Design review of a minibinder against RecX

The target is the regulatory protein RecX from Thermotogae.

Target sequence: MLSDPMKDAVRYIRYRMRSRKEIEDQLLKKGYSQEEVDEVIEKLEEQKLVDDRVFARLYVSDGLNVHHKGPFRIRQELFKLGILEEIISDSIEKELENCDLKEIAKIAIGSAERTDADKIRRKLYRKGFSSSLIDEVIDEIDEKS

Starting binder sequence: MSESEKERDLSEFLEEMGKAYQAQVKLYEEYIKEGKGKGKDGPPVYFLPEIRELMDKMAKKYS

Co-folded model of the target and the binder:
């Protein structure tokens, strides 16, 4: 019923949603030809089993709202997942319209080290927040003290 | 089984999986509204248990 590359692809996407690049890389690693991989991906895309726009939207939403990552880190991660720059930018821009990035950054600080501005700055920078936003967060913490 | 029947079976299988994906998107959006998510440090799109069970049943049926 299923061809060998389609069977492998279905097994791979059953665990979680995948980007187009993730599926392509996995099937090529299994030894299938590029032509076989392209044929499988085309069929998956027809049925919306691979859709980088949907993937990116959910990825950005989760990164911001659940993992409290900043836009710069989310962009880097999506780029490594093979998402086109246009889709990355559209997805981030759309999700930022509906969230308070400064509040997300405050949550990202966590419970430790709230009196150590240098540690806060390093953590927020690593999580992908801009320097200007980090400055605003640090200033607000100083105002409360 | 004829080639036409094999193509219909594949198309039906992929269509049903596509419905499961759409259900996952809707359920995930509900989880975000409730302040919940299933992802850790990867893509946020680990299938919820009920969606995974559906996909496993479909895979057995069409294997």

All structures here are computer models, and every effect on binding is predicted from them, not measured.

The first variant, binder Gly37 to Leu with Asp56 to Glu, shows a predicted gain in affinity. In the binder's loop, Gly37 only grazes target Val66, whereas leucine rests against it. In the second helix, Asp56 forms a salt bridge with target Arg14 that Glu56 does not hold in this model. The added hydrophobic contact is a plausible cause, though the swaps are not separated here. Both carry forward.

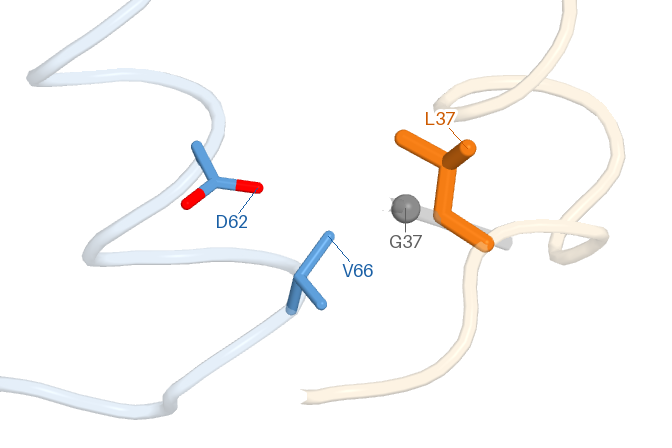
Gly37 to Leu near target Asp62 and Val66, with the old side chain gray, the new one orange and target residues blue. Throughout, dashed lines are the polar contacts of just the one model drawn; some don't hold up in repeat predictions, and the text doesn't count them.

With Lys40 to Asn and Val45 to Arg, both in the loop, predicted engagement remains about level with the best design so far. Position 40 loses its backbone hydrogen bond to target His67. Position 45 gives up a backbone hydrogen bond with target Met17 and contacts with Met17, Phe55 and Leu58, and bonds to His67 instead. That new bond may offset some of the loss. Neither swap is kept.

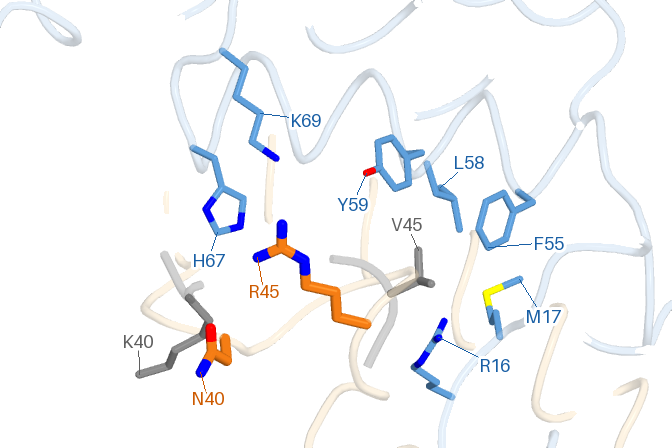
Val45 to Arg and Lys40 to Asn, with target Met17, Phe55, Leu58 and His67.

Where Leu14 to Ser is made, predicted affinity falls steeply. From the binder's first helix, Leu14 lies against target Met6, Gln47 and Leu49. The serine variant yields no reliable bound arrangement, so its contacts cannot be read. A small polar side chain probably cannot cover this largely nonpolar patch, and leucine stays.

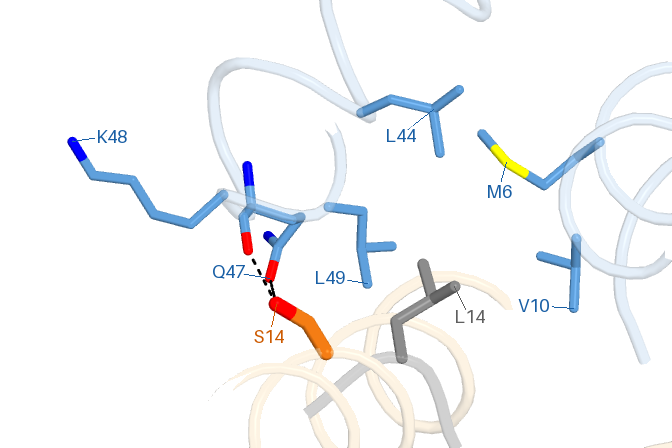
Leu14 to Ser, with target Met6, Gln47 and Leu49.

Predicted affinity for the variant combining Val25 to Trp and Val45 to Tyr goes down. In the first helix, Trp25 keeps valine's contacts with target Val54 and Leu58 and adds Met17. Tyr45 retains the backbone bond to target Met17 but trades Leu58 for Arg16 and Tyr59. Binder Tyr28 also stops packing against target Asp62. The large rings may disturb the fit around them, and both are dropped.

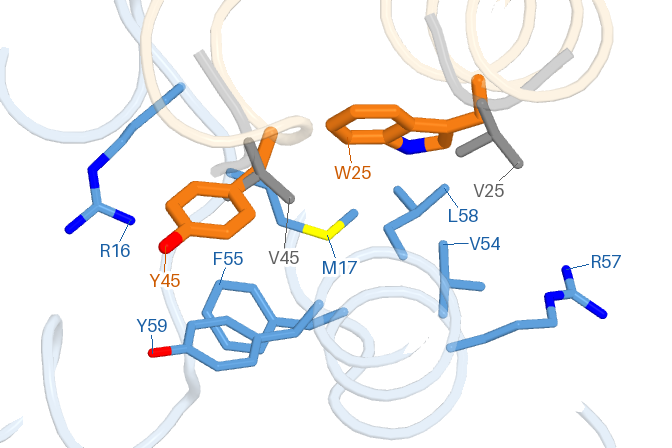
Val45 to Tyr and Val25 to Trp, with target Arg16, Met17, Val54, Leu58 and Tyr59.

The variant with Tyr28 to Asn and Pro44 to Arg shows a large predicted loss in affinity. Tyr28, in the first helix, leans on target Asp62 and hydrogen bonds to it; the shorter asparagine finds no lasting partner. In the loop, Pro44 touches target Tyr59 and Asp62. Arg44 instead forms a salt bridge with target Glu22 but sits near the positive charges of target Arg16 and Arg18. Lost contacts and repulsion could both contribute, and neither swap is retained.

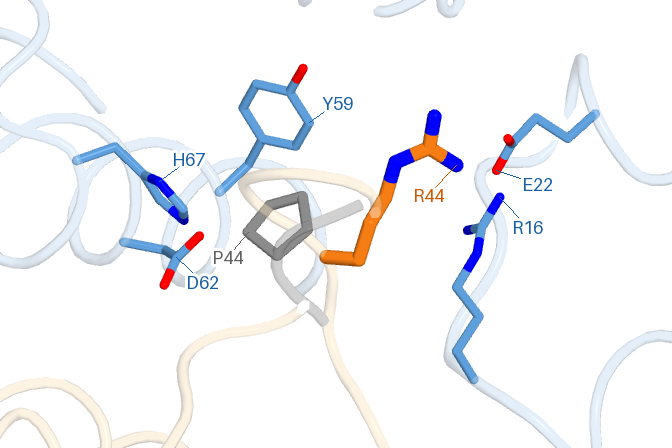
Pro44 to Arg, with target Arg16, Glu22, Tyr59 and Asp62.

The Val25 to Leu variant's engagement with the target is expected to fade. Valine touches both target Val54 and Leu58, while leucine touches only Leu58. Binder Glu29 and Ile32 also lose contact with target Leu58 and Ser61, respectively. This site seems to suit a compact side chain, and valine remains.

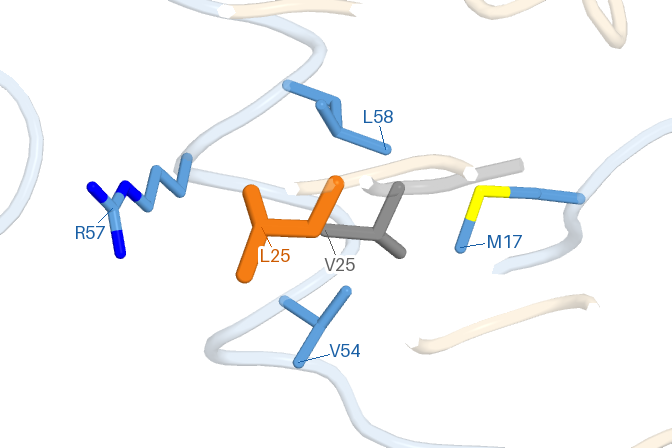
Val25 to Leu, with target Val54 and Leu58.

Where Met17 to Leu and Glu29 to Lys are made in the binder's first helix, modelled affinity slips. The flexible methionine spans target Val10, Ile13 and Leu49, but leucine reaches only Leu49. Lys29 still touches target Leu58, while the charge reversal removes the salt bridge with target Arg57. Either loss could explain the result, and the pair is set aside.

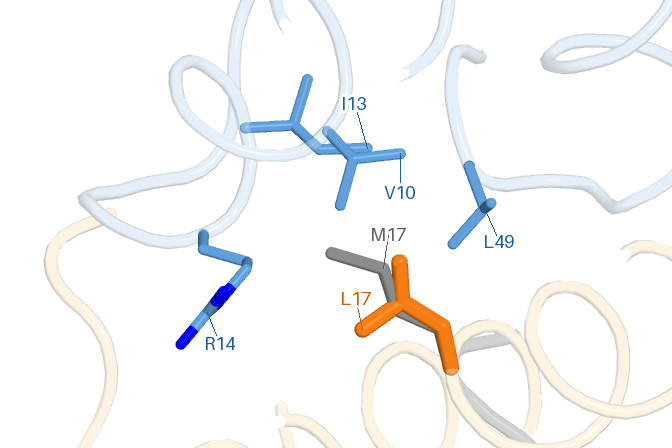
Binder Met17 to Leu, with target Val10, Ile13 and Leu49.

Predicted affinity for the Val45 to Glu variant goes down. Glutamate merely brushes target Arg16, giving up valine's backbone bond to target Met17 and its contacts with Met17, Phe55 and Leu58. A carboxylate is probably costly to bury among these nonpolar groups, so valine stays.

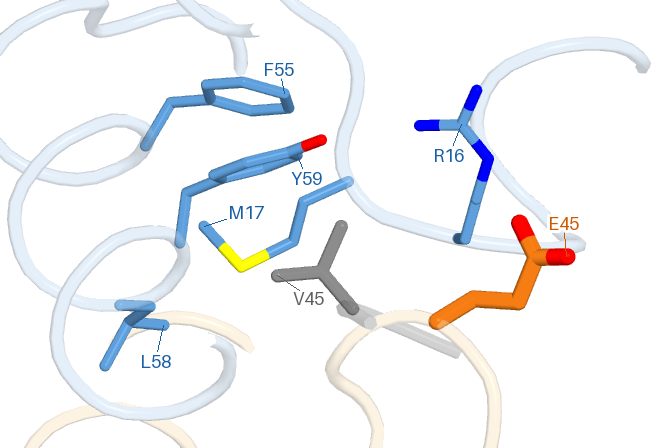
Val45 to Glu, with target Arg16, Met17, Phe55 and Leu58.

The Phe47 to Ile variant shows a large predicted gain in affinity. At this loop position, phenylalanine lies along target Arg14, Tyr15, Arg16 and Met17. Isoleucine keeps the first three and adds a hydrogen bond between its backbone and that of target Tyr15. The smaller, beta-branched side chain may let the two main chains pair more closely. Ile47 joins the best design so far.

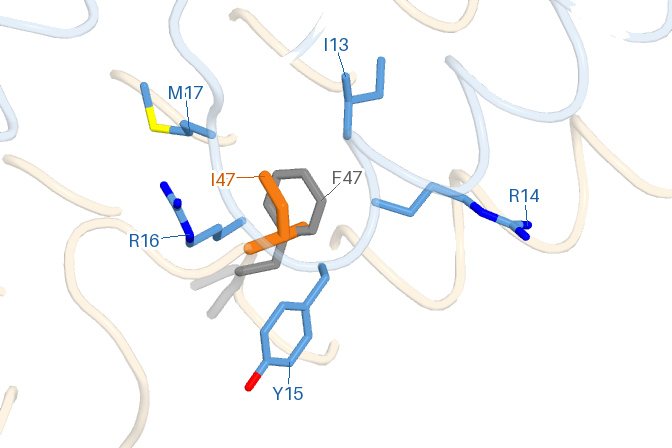
Phe47 to Ile, with target Arg14, Tyr15, Arg16 and Met17.

The Glu56 to Asp variant's predicted engagement remains about steady. In the best design so far, Glu56 now rests against target Arg14 and forms a salt bridge with it. Aspartate keeps the bridge without the packing, which suggests that either acid serves here. Glu56 is retained.

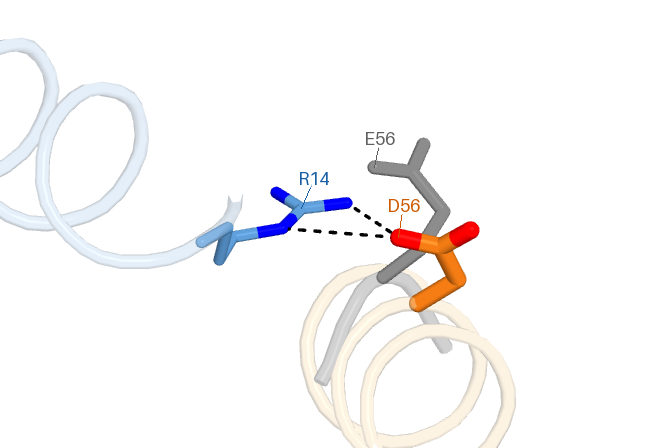
Glu56 to Asp, with target Arg14.

Where Val45 to Arg is made alone, computed affinity drops sharply. Valine's backbone bond to target Met17 disappears, along with its contacts with Met17, Leu58, Tyr59 and Asp62. The arginine settles beside target Arg16, a like charge. The same swap was about neutral alongside Asn40 and Phe47 in the binder, when it reached target His67, so its cost appears to depend on the surrounding loop. It is not kept.

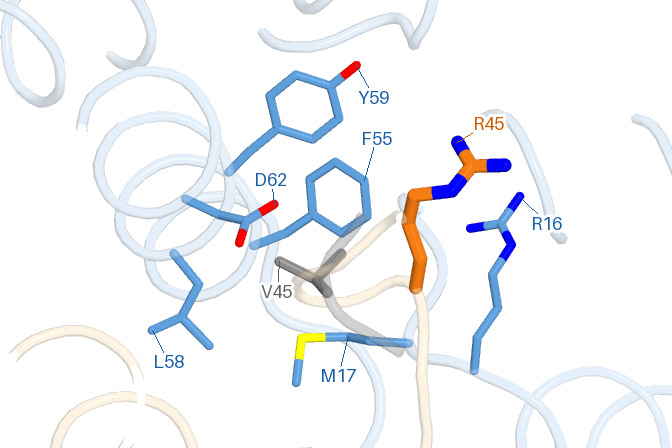
Val45 to Arg, with target Arg16, Met17, Leu58, Tyr59 and Asp62.

Predicted affinity for the variant pairing Leu10 to Gln with Glu15 to Leu stays about the same. Early in the binder's first helix, position 10 exchanges a contact with target Lys43 for one with target Leu2. Position 15 only skims target Gln47 with either side chain. This edge of the interface seems tolerant, and neither swap carries forward.

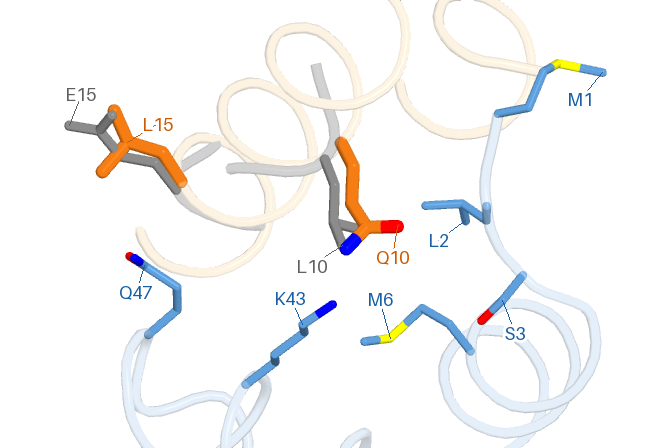
Leu10 to Gln and Glu15 to Leu, with target Leu2, Lys43 and Gln47.

The variant with Tyr28 to Asn and Val45 to Trp shows a large loss in computed affinity. Asn28 loses tyrosine's hydrogen bond and packing with target Asp62 and scarcely reaches Leu58. Trp45 still bonds to the backbone of target Met17 and covers the nearby hydrophobic patch, but binder Ile32 and Leu37 come away from target Asn65 and Val66. The missing tyrosine, the added bulk or both may loosen this region. Both swaps are dropped.

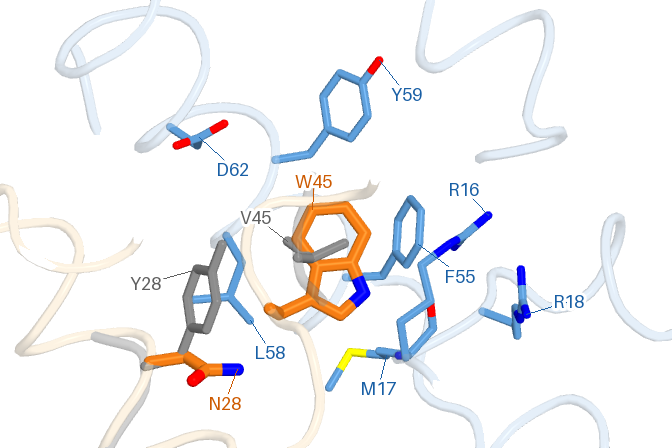
Val45 to Trp and Tyr28 to Asn, with target Met17, Phe55, Leu58, Tyr59 and Asp62.

With Asp9 to Arg and Ala59 to Ile, engagement is predicted to intensify. In the second helix, Ala59 hardly reaches target Arg14, whereas isoleucine sits against target Val10 and Arg11. In the first helix, Asp9 has no stable partner and Arg9 only grazes target Met1. The contacts point toward added nonpolar packing at position 59, though neither swap is tested alone. Both enter the best design so far.

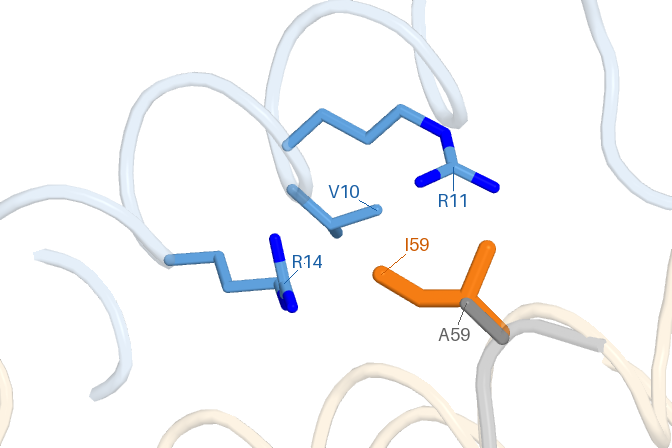
Ala59 to Ile, with target Val10, Arg11 and Arg14.

Where Tyr28 to Leu and Val45 to Trp are made, predicted affinity falls a long way. The Leu28 side chain cannot hydrogen bond to target Asp62 and makes only glancing contact with target Met17 and Leu58. Trp45 keeps the backbone pairing with target Met17, but trades Leu58 and Asp62 for Arg16 and Phe55, losing a backbone bond to Asp62. Alongside Trp45, then, neither leucine nor asparagine gives a competitive design, and Tyr28 and Val45 stay.

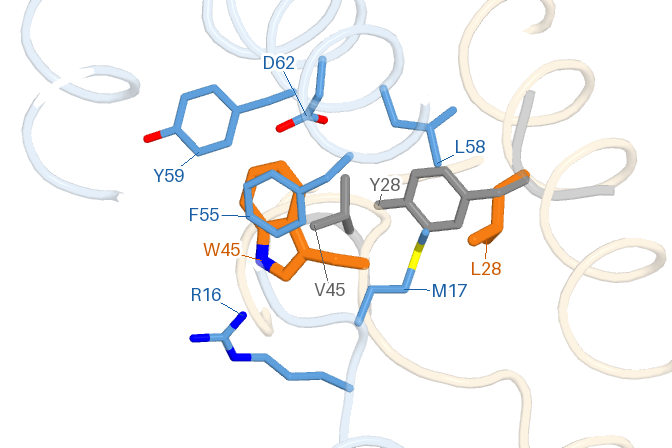
Val45 to Trp and Tyr28 to Leu, with target Arg16, Met17, Phe55, Leu58 and Asp62.

Predicted affinity for the variant with Pro43 to Phe and Arg52 to Asp goes down. In the loop, Pro43 touches target Tyr15 and Arg16, while phenylalanine keeps only Tyr15. In the second helix, Asp52 gains a salt bridge with target Arg14 in place of arginine's packing and backbone hydrogen bond. The new charge pair may not repay those losses, or the loop may miss proline's rigidity. Neither swap is kept.

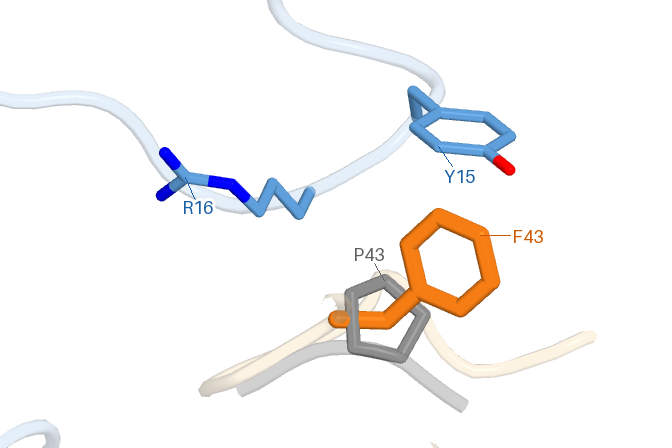
Pro43 to Phe, with target Tyr15 and Arg16.

The best design overall carries Asp9 to Arg, Gly37 to Leu, Phe47 to Ile, Asp56 to Glu and Ala59 to Ile. It is predicted to bind far better than the start, and its interface is modelled with confidence.

Final binder sequence: MSESEKERRLSEFLEEMGKAYQAQVKLYEEYIKEGKLKGKDGPPVYILPEIRELMEKMIKKYS

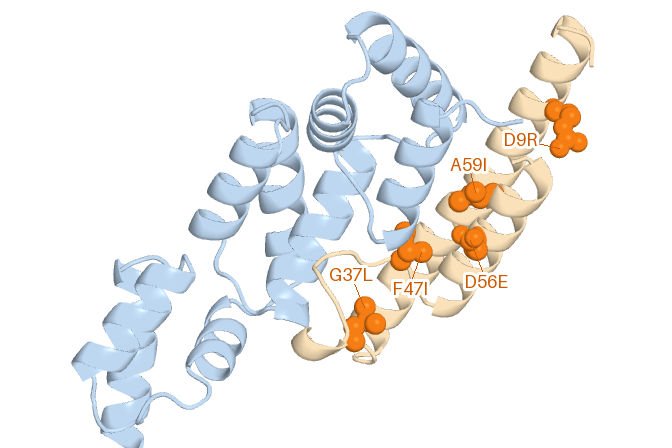
The final complex, with the target pale blue, the binder pale orange and side chains that differ from the start as orange spheres.

The predictions favor a binder loop that pairs its backbone with target Tyr15 and Met17, using compact, beta-branched hydrophobic residues: Ile47 and Val45. Along the binder's first helix, they favor Leu14 against target Met6 and a small Val25 against target Val54 and Leu58. Evidence from paired swaps also supports Tyr28 bonding to target Asp62, binder Met17 across target Val10 and Leu49, and Glu29 opposite target Arg57. With the same caveat, they favor hydrophobic Leu37 and Ile59 on target Val66 and Val10, and keeping binder Pro43 and Arg52. Either acid at binder position 56 suits target Arg14, and positions 10 and 15 appear to allow some freedom.

The predictions argue against a small polar residue at binder position 14, extra bulk at 25 and a return to phenylalanine at 47. Charge at 45 is risky, particularly a positive charge that lands beside target Arg16. Large rings at 45, arginine at 44 and shorter replacements for Tyr28 appear only in paired variants with weaker predicted binding, so they are best avoided, although their separate costs are unknown.